# A helical minibinder against an Actinomycetes monooxygenase

The starting design is a 94-residue minibinder that lays its second and third helices against a monooxygenase from Actinomycetes.

Target sequence: MTARLVVYHRAPTDDPLAVERAYRLFLPDFRPTPGVLGVALLRLAKDPYGYAVITDWEDADAYERWRQGPAHQQRKTPLRPYQDQQRTPCYELYEVLDTAPAAARDLAAKDSAPGTARDADKEYPS

Starting design: MNLTEEEKQAIIKIQRKIVKKNVKAGYRLLRMYQRMLRKVMKKAHRTFRRMDKAEKESKEEYERLLKKAKRLYNEAQDILDLMEELRKAIAEAN

Predicted starting complex, target first:
């Protein structure tokens, strides 16, 4: 069962791009990690300092092997200083129970405008 | 602060003894680490801004700054390790 790790981060007020730059250093070293399916960087739409890094794993065992391994325990990431200390913990691990494709829309409208599997995204909430 | 694992473990043991005797000393040490971390992160942020400029002008300067940025992040992570263990010790003493 696919696992999804969400790690929350916060950029300092005098450097709103700090997390994005740290992510660029982090990503090449992390991507080859066994069991990783993908990585995404998110920024809150209404708070330019709030970020999340999403990592998708083949399963929870792959994540746990990484978490307990030397890469995580000893080789820290450039992102670690920006982990959101107002959250305890600053991360959440999910099991992915289901995914569904977006409802079909007029492909011509999709090509010309976003307006956009985004209804499904908006209904997938917060 | 670029610590070997052995040095880090030695400091962690000392921190636990300090907190066990006097939790207020533990909080003072935590504030010291917070100040150290802020200084290191300010240097890292300046280094990144200089890297953006150097990328257009000098590959040698860019690579020099990249190495410095990596060292600064490693230093920050050592401080965070010590702070994490210190917070655990403080929680156990309370």
């Amino acid at each position: 069962m696919t696992a999804r790790l969400v790690v929350y981060h916060r950029a300092p007020t005098d450097d709103p791009l700090a997390v994005e730059r740290a992510y660029r250093l982090f990503l090449p070293d992390f991507r080859p990690t066994p069991g990783v399916l993908g990585v995404a960087l998110l920024r809150l739409a209404k708070d330019p300092y709030g970020y999340a890094v999403i990592t998708d794993w083949e399963d929870a065992d792959a994540y746990e092997r990484w978490r307990q391994g030397p890469a995580h325990q000893q080789r820290k990431t450039p992102l670690r200083p920006y982990q959101d200390q107002q959250r305890t913990p600053c991360y959440e691990l999910y099991e992915v129970l289901d995914t569904a494709p977006a409802a079909a829309r007029d492909l011509a409208a999709k090509d010309s405008a976003p307006g956009t599997a985004r209804d499904a995204d908006k209904e997938y909430p917060s | 602060m670029n610590l070997t694992e052995e040095e880090k473990q030695a400091i962690i043991k000392i921190q636990r003894k300090i907190v066990k005797k006097n939790v207020k000393a533990g909080y003072r040490l935590l504030r010291m680490y917070q100040r150290m971390l802020r200084k290191v992160m300010k240097k890292a942020h300046r280094t990144f801004r200089r890297m953006d400029k150097a990328e257009k002008e000098s590959k040698e300067e860019y690579e020099r700054l990249l190495k410095k940025a990596k060292r600064l992040y490693n230093e920050a992570q050592d401080i965070l390790d010590l702070m994490e263990e210190l917070r655990k010790a403080i929680a156990e003493a309370n």

From binder helix 2, M41 rests on target P81 and Y82, H45 meets target P12, D15 and Y82, and F48 lies against target R21 and L25. From helix 3, L66, Y73 and L80 also cover the largely nonpolar patch of target L25, P78, P81 and Y82. Beside it, binder Q77, D78, D81 and E84 face a positively charged stretch that includes target K76 and R80.

All structures and outcomes here are computed, and none has been measured in an experiment.

## The margins of the nonpolar patch

What happens when the binder changes from N to Q at position 74?

The design ranks about the same, and the mutation is not kept. On helix 3, binder N74 has no stable partner, and the longer glutamine only grazes the target's Q74 and R75.

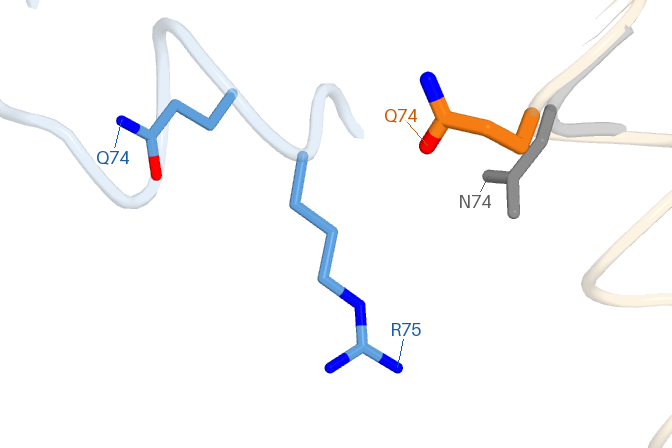
N to Q at binder position 74, with the old side chain in gray, the new one in orange, and target Q74 and R75 in blue. Only one of the repeated predictions is pictured each time, with dashes for its possible hydrogen bonds; the text counts only contacts that most of the models share.

How does H to R at position 45 fare?

It is predicted to bind more tightly and becomes the current lead. On helix 2, histidine touches target P12, D15 and Y82 and hydrogen bonds to that tyrosine. Arginine keeps the contact with target D15, adds a salt bridge to it and hydrogen bonds to the backbone of target D14. A long, positive side chain seems better matched to this acidic loop.

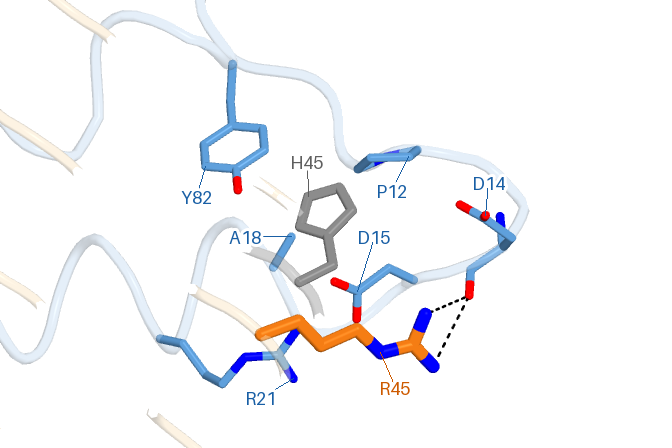
H to R at binder position 45, with target P12, D14, D15 and Y82.

What does Y to F at position 73 do?

Predicted binding hardly moves, so tyrosine stays. Either ring reaches from helix 3 to target L25, P78 and P81. Phenylalanine also touches target Y82, while binder Q77 loses a backbone hydrogen bond to target R80. The tyrosine makes no hydrogen bond to the target in this lead, which may explain why its hydroxyl is dispensable here.

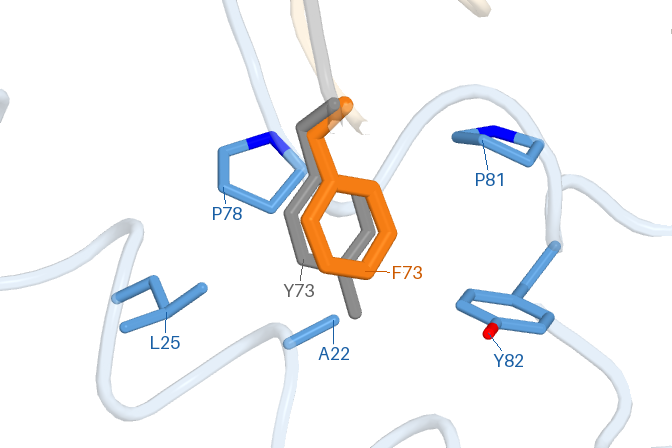
Y to F at binder position 73, with target L25, P78, P81 and Y82.

What comes of A to L at position 69?

The design ranks lower, and alanine is retained. Binder A69, on helix 3, just brushes target L25. With leucine, the model cannot place the binder reliably, so crowding by the larger side chain is only a possible explanation.

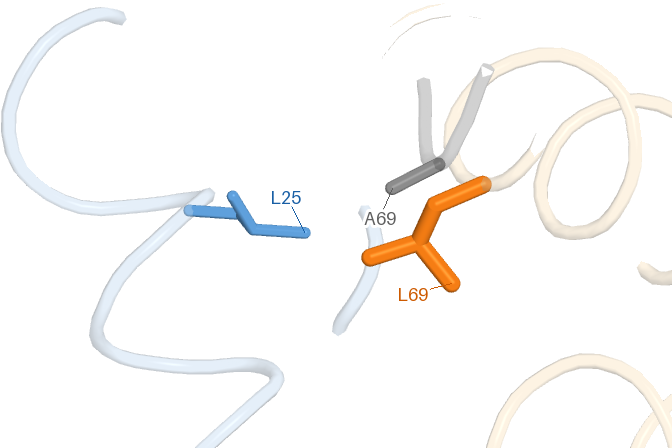
A to L at binder position 69, with target L25.

And R to Y at position 45?

By the model, this design is less likely to bind, so arginine stays. No dependable arrangement emerges for inspection. Tyrosine cannot reproduce arginine's salt bridge to target D15, which suggests, as the histidine comparison does, that this loop prefers a positive charge to a ring.

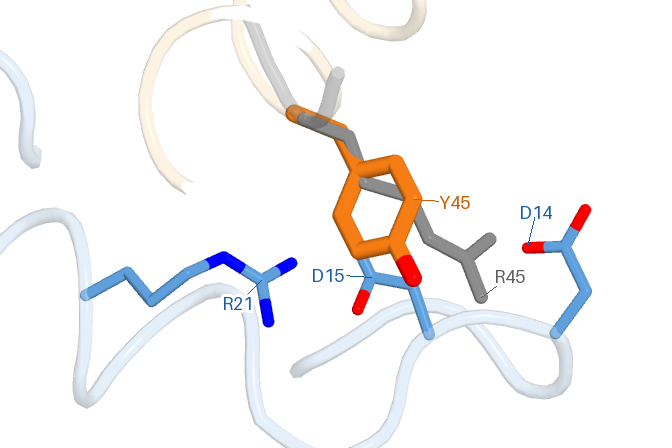
R to Y at binder position 45, with target D14, D15 and R21.

## The target arginines on either flank

What is the effect of E to R at position 84?

This mutation is predicted to destabilize the complex severely and is dropped. Binder E84, on helix 3, forms salt bridges with target R75 and R80 in the current lead. The mutant has no trustworthy placement, but repulsion between the new arginine and those of the target is a likely cause.

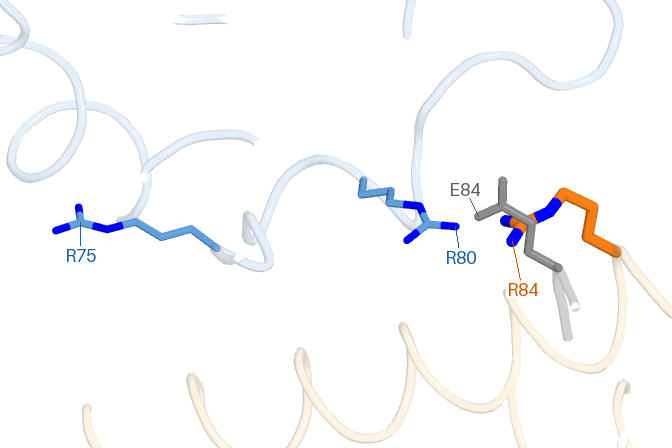
E to R at binder position 84, with target R75 and R80.

How about E to D at position 84?

It ranks roughly level with the current lead, which keeps glutamate. The shorter aspartate holds the salt bridge to target R80 and loses the one to target R75. Binder Q77 meanwhile trades its backbone hydrogen bond to target R80 for a bond to the backbone of target R75. The lost salt bridge appears either minor or compensated.

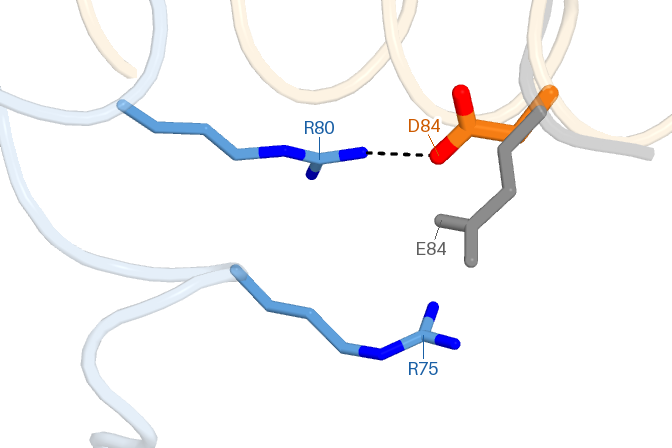
E to D at binder position 84, with target R75 and R80.

What follows from F to M at position 48?

The design is predicted to bind much more tightly and takes over as the current lead. Methionine keeps this helix 2 position against target R21 and L25 but gives up target R24. New salt bridges join binder R49 to target D15 and binder D52 to target R21, although binder Q77 loses its backbone bond to target R80. A slimmer, flexible side chain may let the helix settle so that its charged residues find partners.

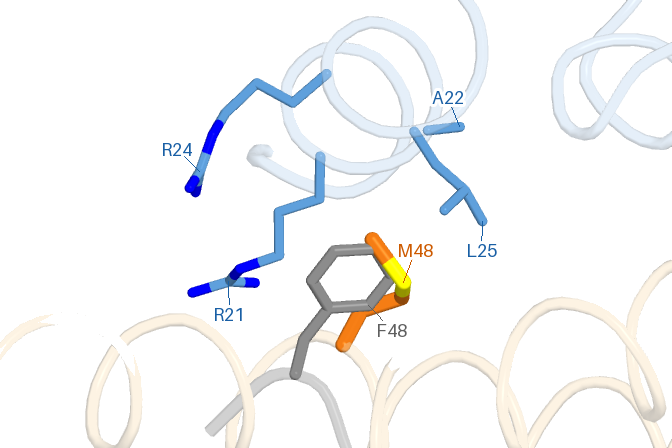
F to M at binder position 48, with target R21, A22, R24 and L25.

## Helix 3 along the target's K76 to Y82 stretch

Where does N to E at position 74 leave the design?

Predicted affinity is essentially unchanged, and asparagine remains. Glutamate lies against target K76, where asparagine has no lasting contact, but the opposite charges form no salt bridge. As with glutamine here, extra reach seems to add little.

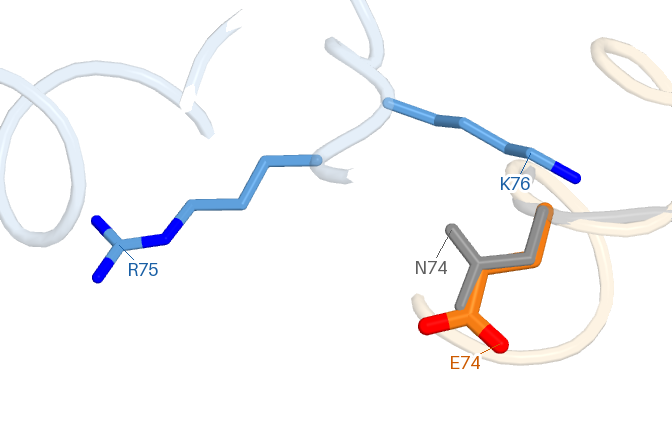
N to E at binder position 74, with target R75 and K76.

What does Q to Y at position 77 bring?

It is predicted to stabilize the complex greatly, and joins R45 and M48 in the current lead. Glutamine rests on target K76 and R80, and tyrosine covers target T77 as well. Target K76 also gains a contact with binder D78 and hydrogen bonds with binder N2 and the backbone of binder L3. The broad ring plausibly offers a better surface for the long lysine and arginine side chains.

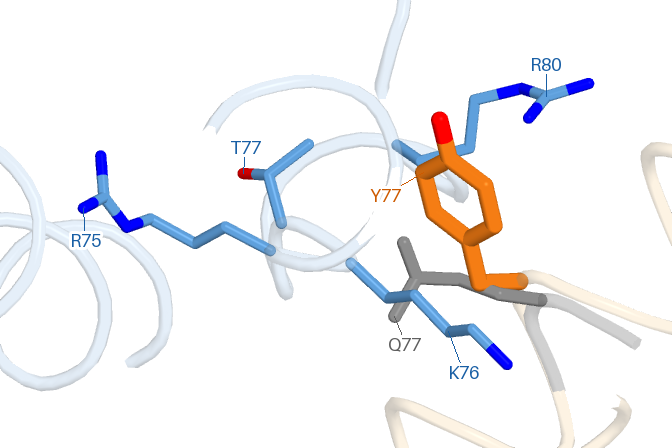
Q to Y at binder position 77, with target K76, T77 and R80.

And Y to E at position 77?

The design ranks far lower, so tyrosine is kept. Glutamate touches target R75 and hydrogen bonds to the backbone of target T77, but the ring's packing is gone, as are the contacts of binder N2, L3 and D78 with target K76. Even beside positive residues, this position seems to reward surface coverage over negative charge.

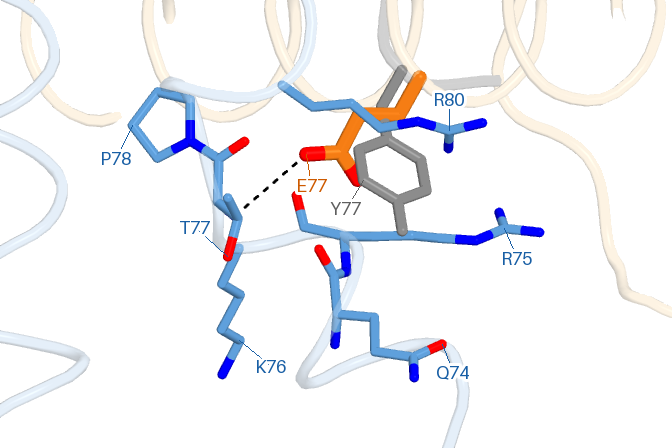
Y to E at binder position 77, with target R75, K76, T77 and R80.

How does Y to F at position 73 fare in the current lead?

In this round it is predicted to bind far more weakly, and it is discarded. Binder Y73 now hydrogen bonds to target Y82. Phenylalanine stays on target L25, P78 and P81 but loses that tyrosine altogether. Binder L66 also leaves target L25, and binder N2 and L3 release target K76. A new hydrogen bond from binder Y77 to the backbone of target T77 and a salt bridge from binder E84 to target R75 do not compensate. The hydroxyl seems to matter when it has a partner, so a mutation tolerated in one background can be costly in another.

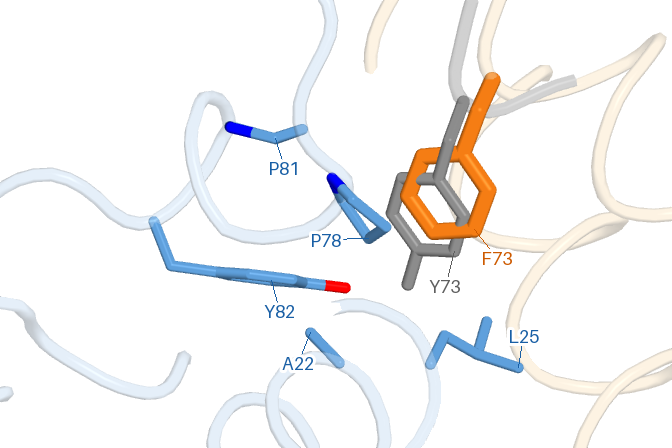
Y to F at binder position 73, with target L25, P78, P81 and Y82.

What happens with D to R at position 81?

The model makes this design much less likely to bind, and aspartate stays. Binder D81 forms a salt bridge from helix 3 to target R80, whereas arginine finds no consistent partner. The bonds from binder N2 and L3 to target K76 also vanish. As at binder position 84, a positive charge facing target R80 is the probable problem.

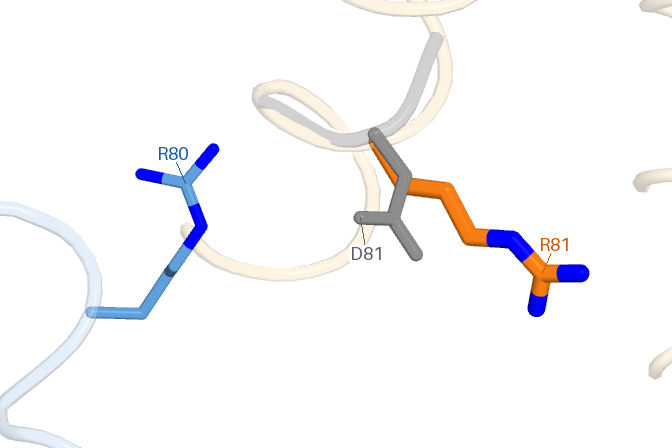
D to R at binder position 81, with target R80.

## Outside the contact surface

What does L to M at position 37 do?

The ranking barely shifts, and leucine is retained. Neither side chain at this helix 2 position holds a contact with the target, so exchanging two similar nonpolar residues presumably leaves the interface alone.

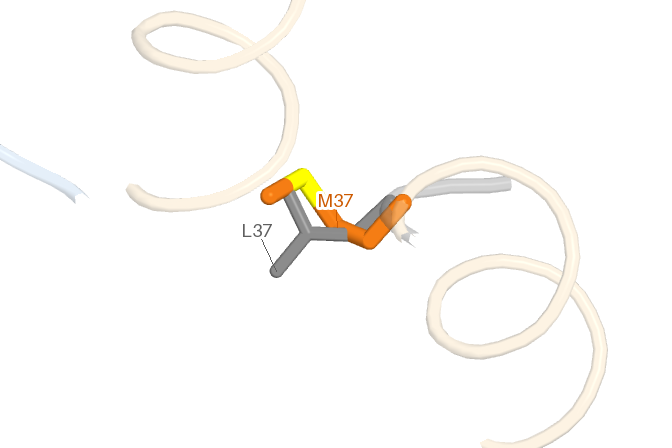
L to M at binder position 37, with no target residue near enough to draw.

What about N to D at position 22?

Modelled binding is about the same, and the current lead stands. This binder loop position engages the target with neither residue, so the added charge is probably too remote to matter.

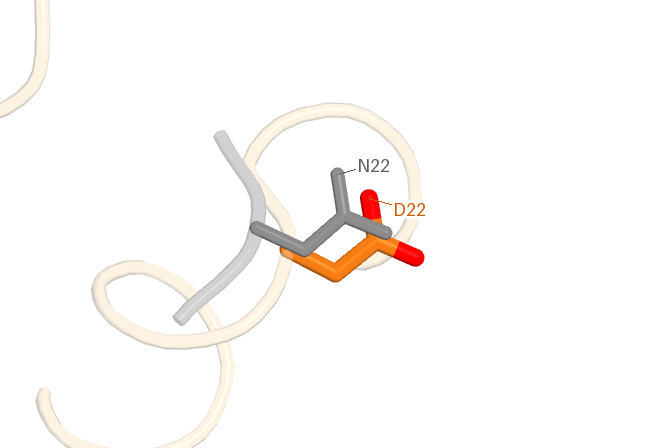
N to D at binder position 22, with no target residue close enough to show.

## Around target R80 and K76

How does the complex respond to L to W at position 80?

The mutation is predicted to destabilize it, so leucine stays on helix 3. Tryptophan keeps leucine's contacts with target R80 and P81 and reaches target Q85, but binder Y73 loses its contact with target P81. The bulky ring may gain at the rim by disturbing more valuable packing at the center.

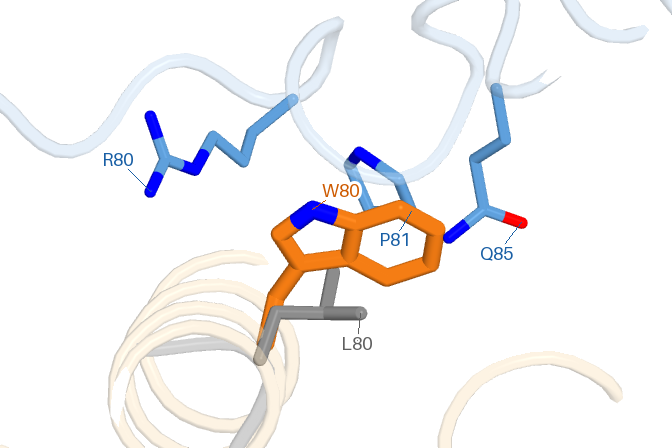
L to W at binder position 80, with target R80, P81 and Q85.

What results from E to Q at position 84?

The two designs rank about equally, and glutamate remains. A hydrogen bond to target R80 replaces the salt bridge. Taken with the aspartate and arginine rounds, this suggests that the position accepts acidic or neutral polar side chains but not a positive one.

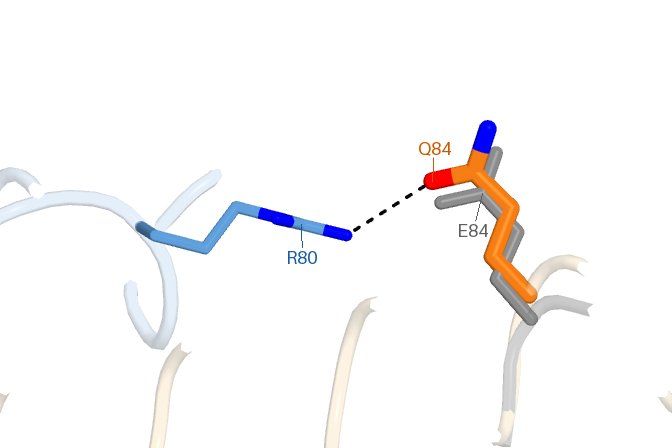
E to Q at binder position 84, with target R80.

What is the effect of L to F at position 3?

Predicted binding holds steady, and the mutation is not adopted. Binder L3, in the N-terminal loop, hydrogen bonds through its backbone to target K76. Phenylalanine only skims that lysine, and binder N2 loses its bond too. These bonds therefore seem minor, and are unlikely by themselves to explain the large changes in earlier rounds.

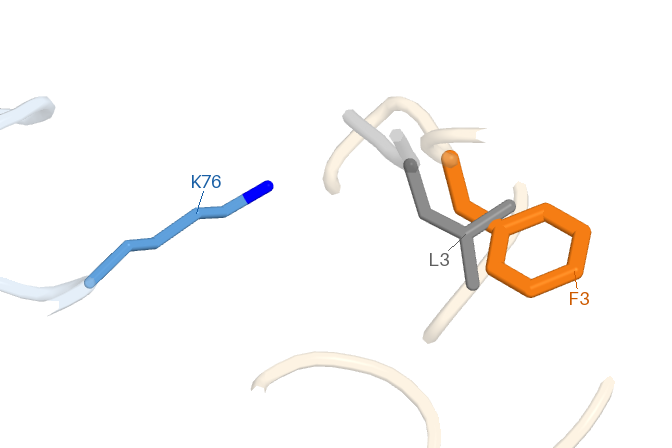
L to F at binder position 3, with target K76.

How does D to E at position 81 compare?

The complex is predicted to be about as stable, so the current lead keeps aspartate. Both acids form a salt bridge with target R80. Given the result with arginine, charge appears to count for more than length here.

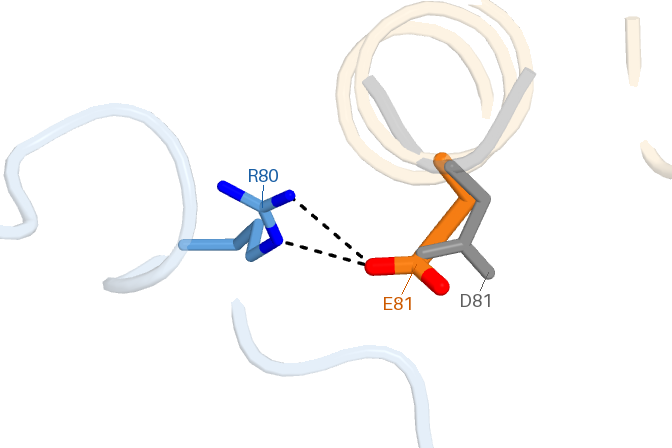
D to E at binder position 81, with target R80.

## The whole interface

The best design carries H to R at position 45, F to M at position 48 and Q to Y at position 77. It ranks far higher than the start, and its interface is predicted with confidence.

Final design: MNLTEEEKQAIIKIQRKIVKKNVKAGYRLLRMYQRMLRKVMKKARRTMRRMDKAEKESKEEYERLLKKAKRLYNEAYDILDLMEELRKAIAEAN

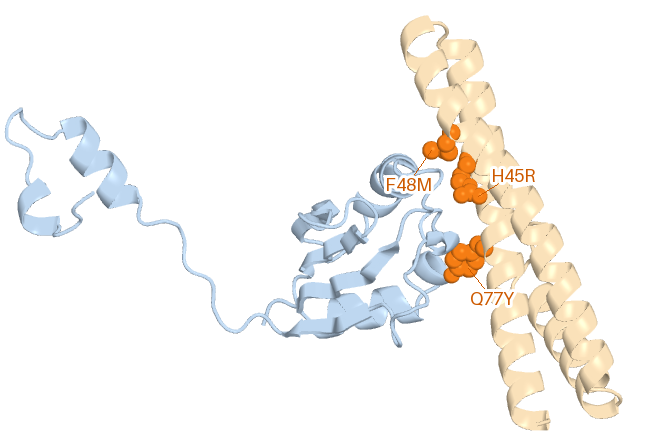
The final complex, with the target in pale blue, the binder in pale orange and the side chains that differ from the start as orange spheres.

What does this target want from a binder?

The predictions favor nonpolar cover for target L25, P78, P81 and Y82, supplied by binder M41, M48, L66, Y73 and L80. Methionine is preferred to phenylalanine at binder position 48, and tyrosine is preferred at 73 when it can hydrogen bond to target Y82. A second tyrosine, at binder position 77, suits the surface formed by target K76, T77 and R80.

Around this center, the predictions favor complementary charges. Binder R45 and R49 meet the target's acidic D14 and D15 loop, binder D52 pairs with target R21, and binder D78 with target K76. Facing target R80, either acid serves at binder position 81, and an acid or glutamine at 84.

They disfavor arginine at binder positions 81 and 84, glutamate at 77, tyrosine in place of arginine at 45, and the added bulk of leucine at 69 or tryptophan at 80.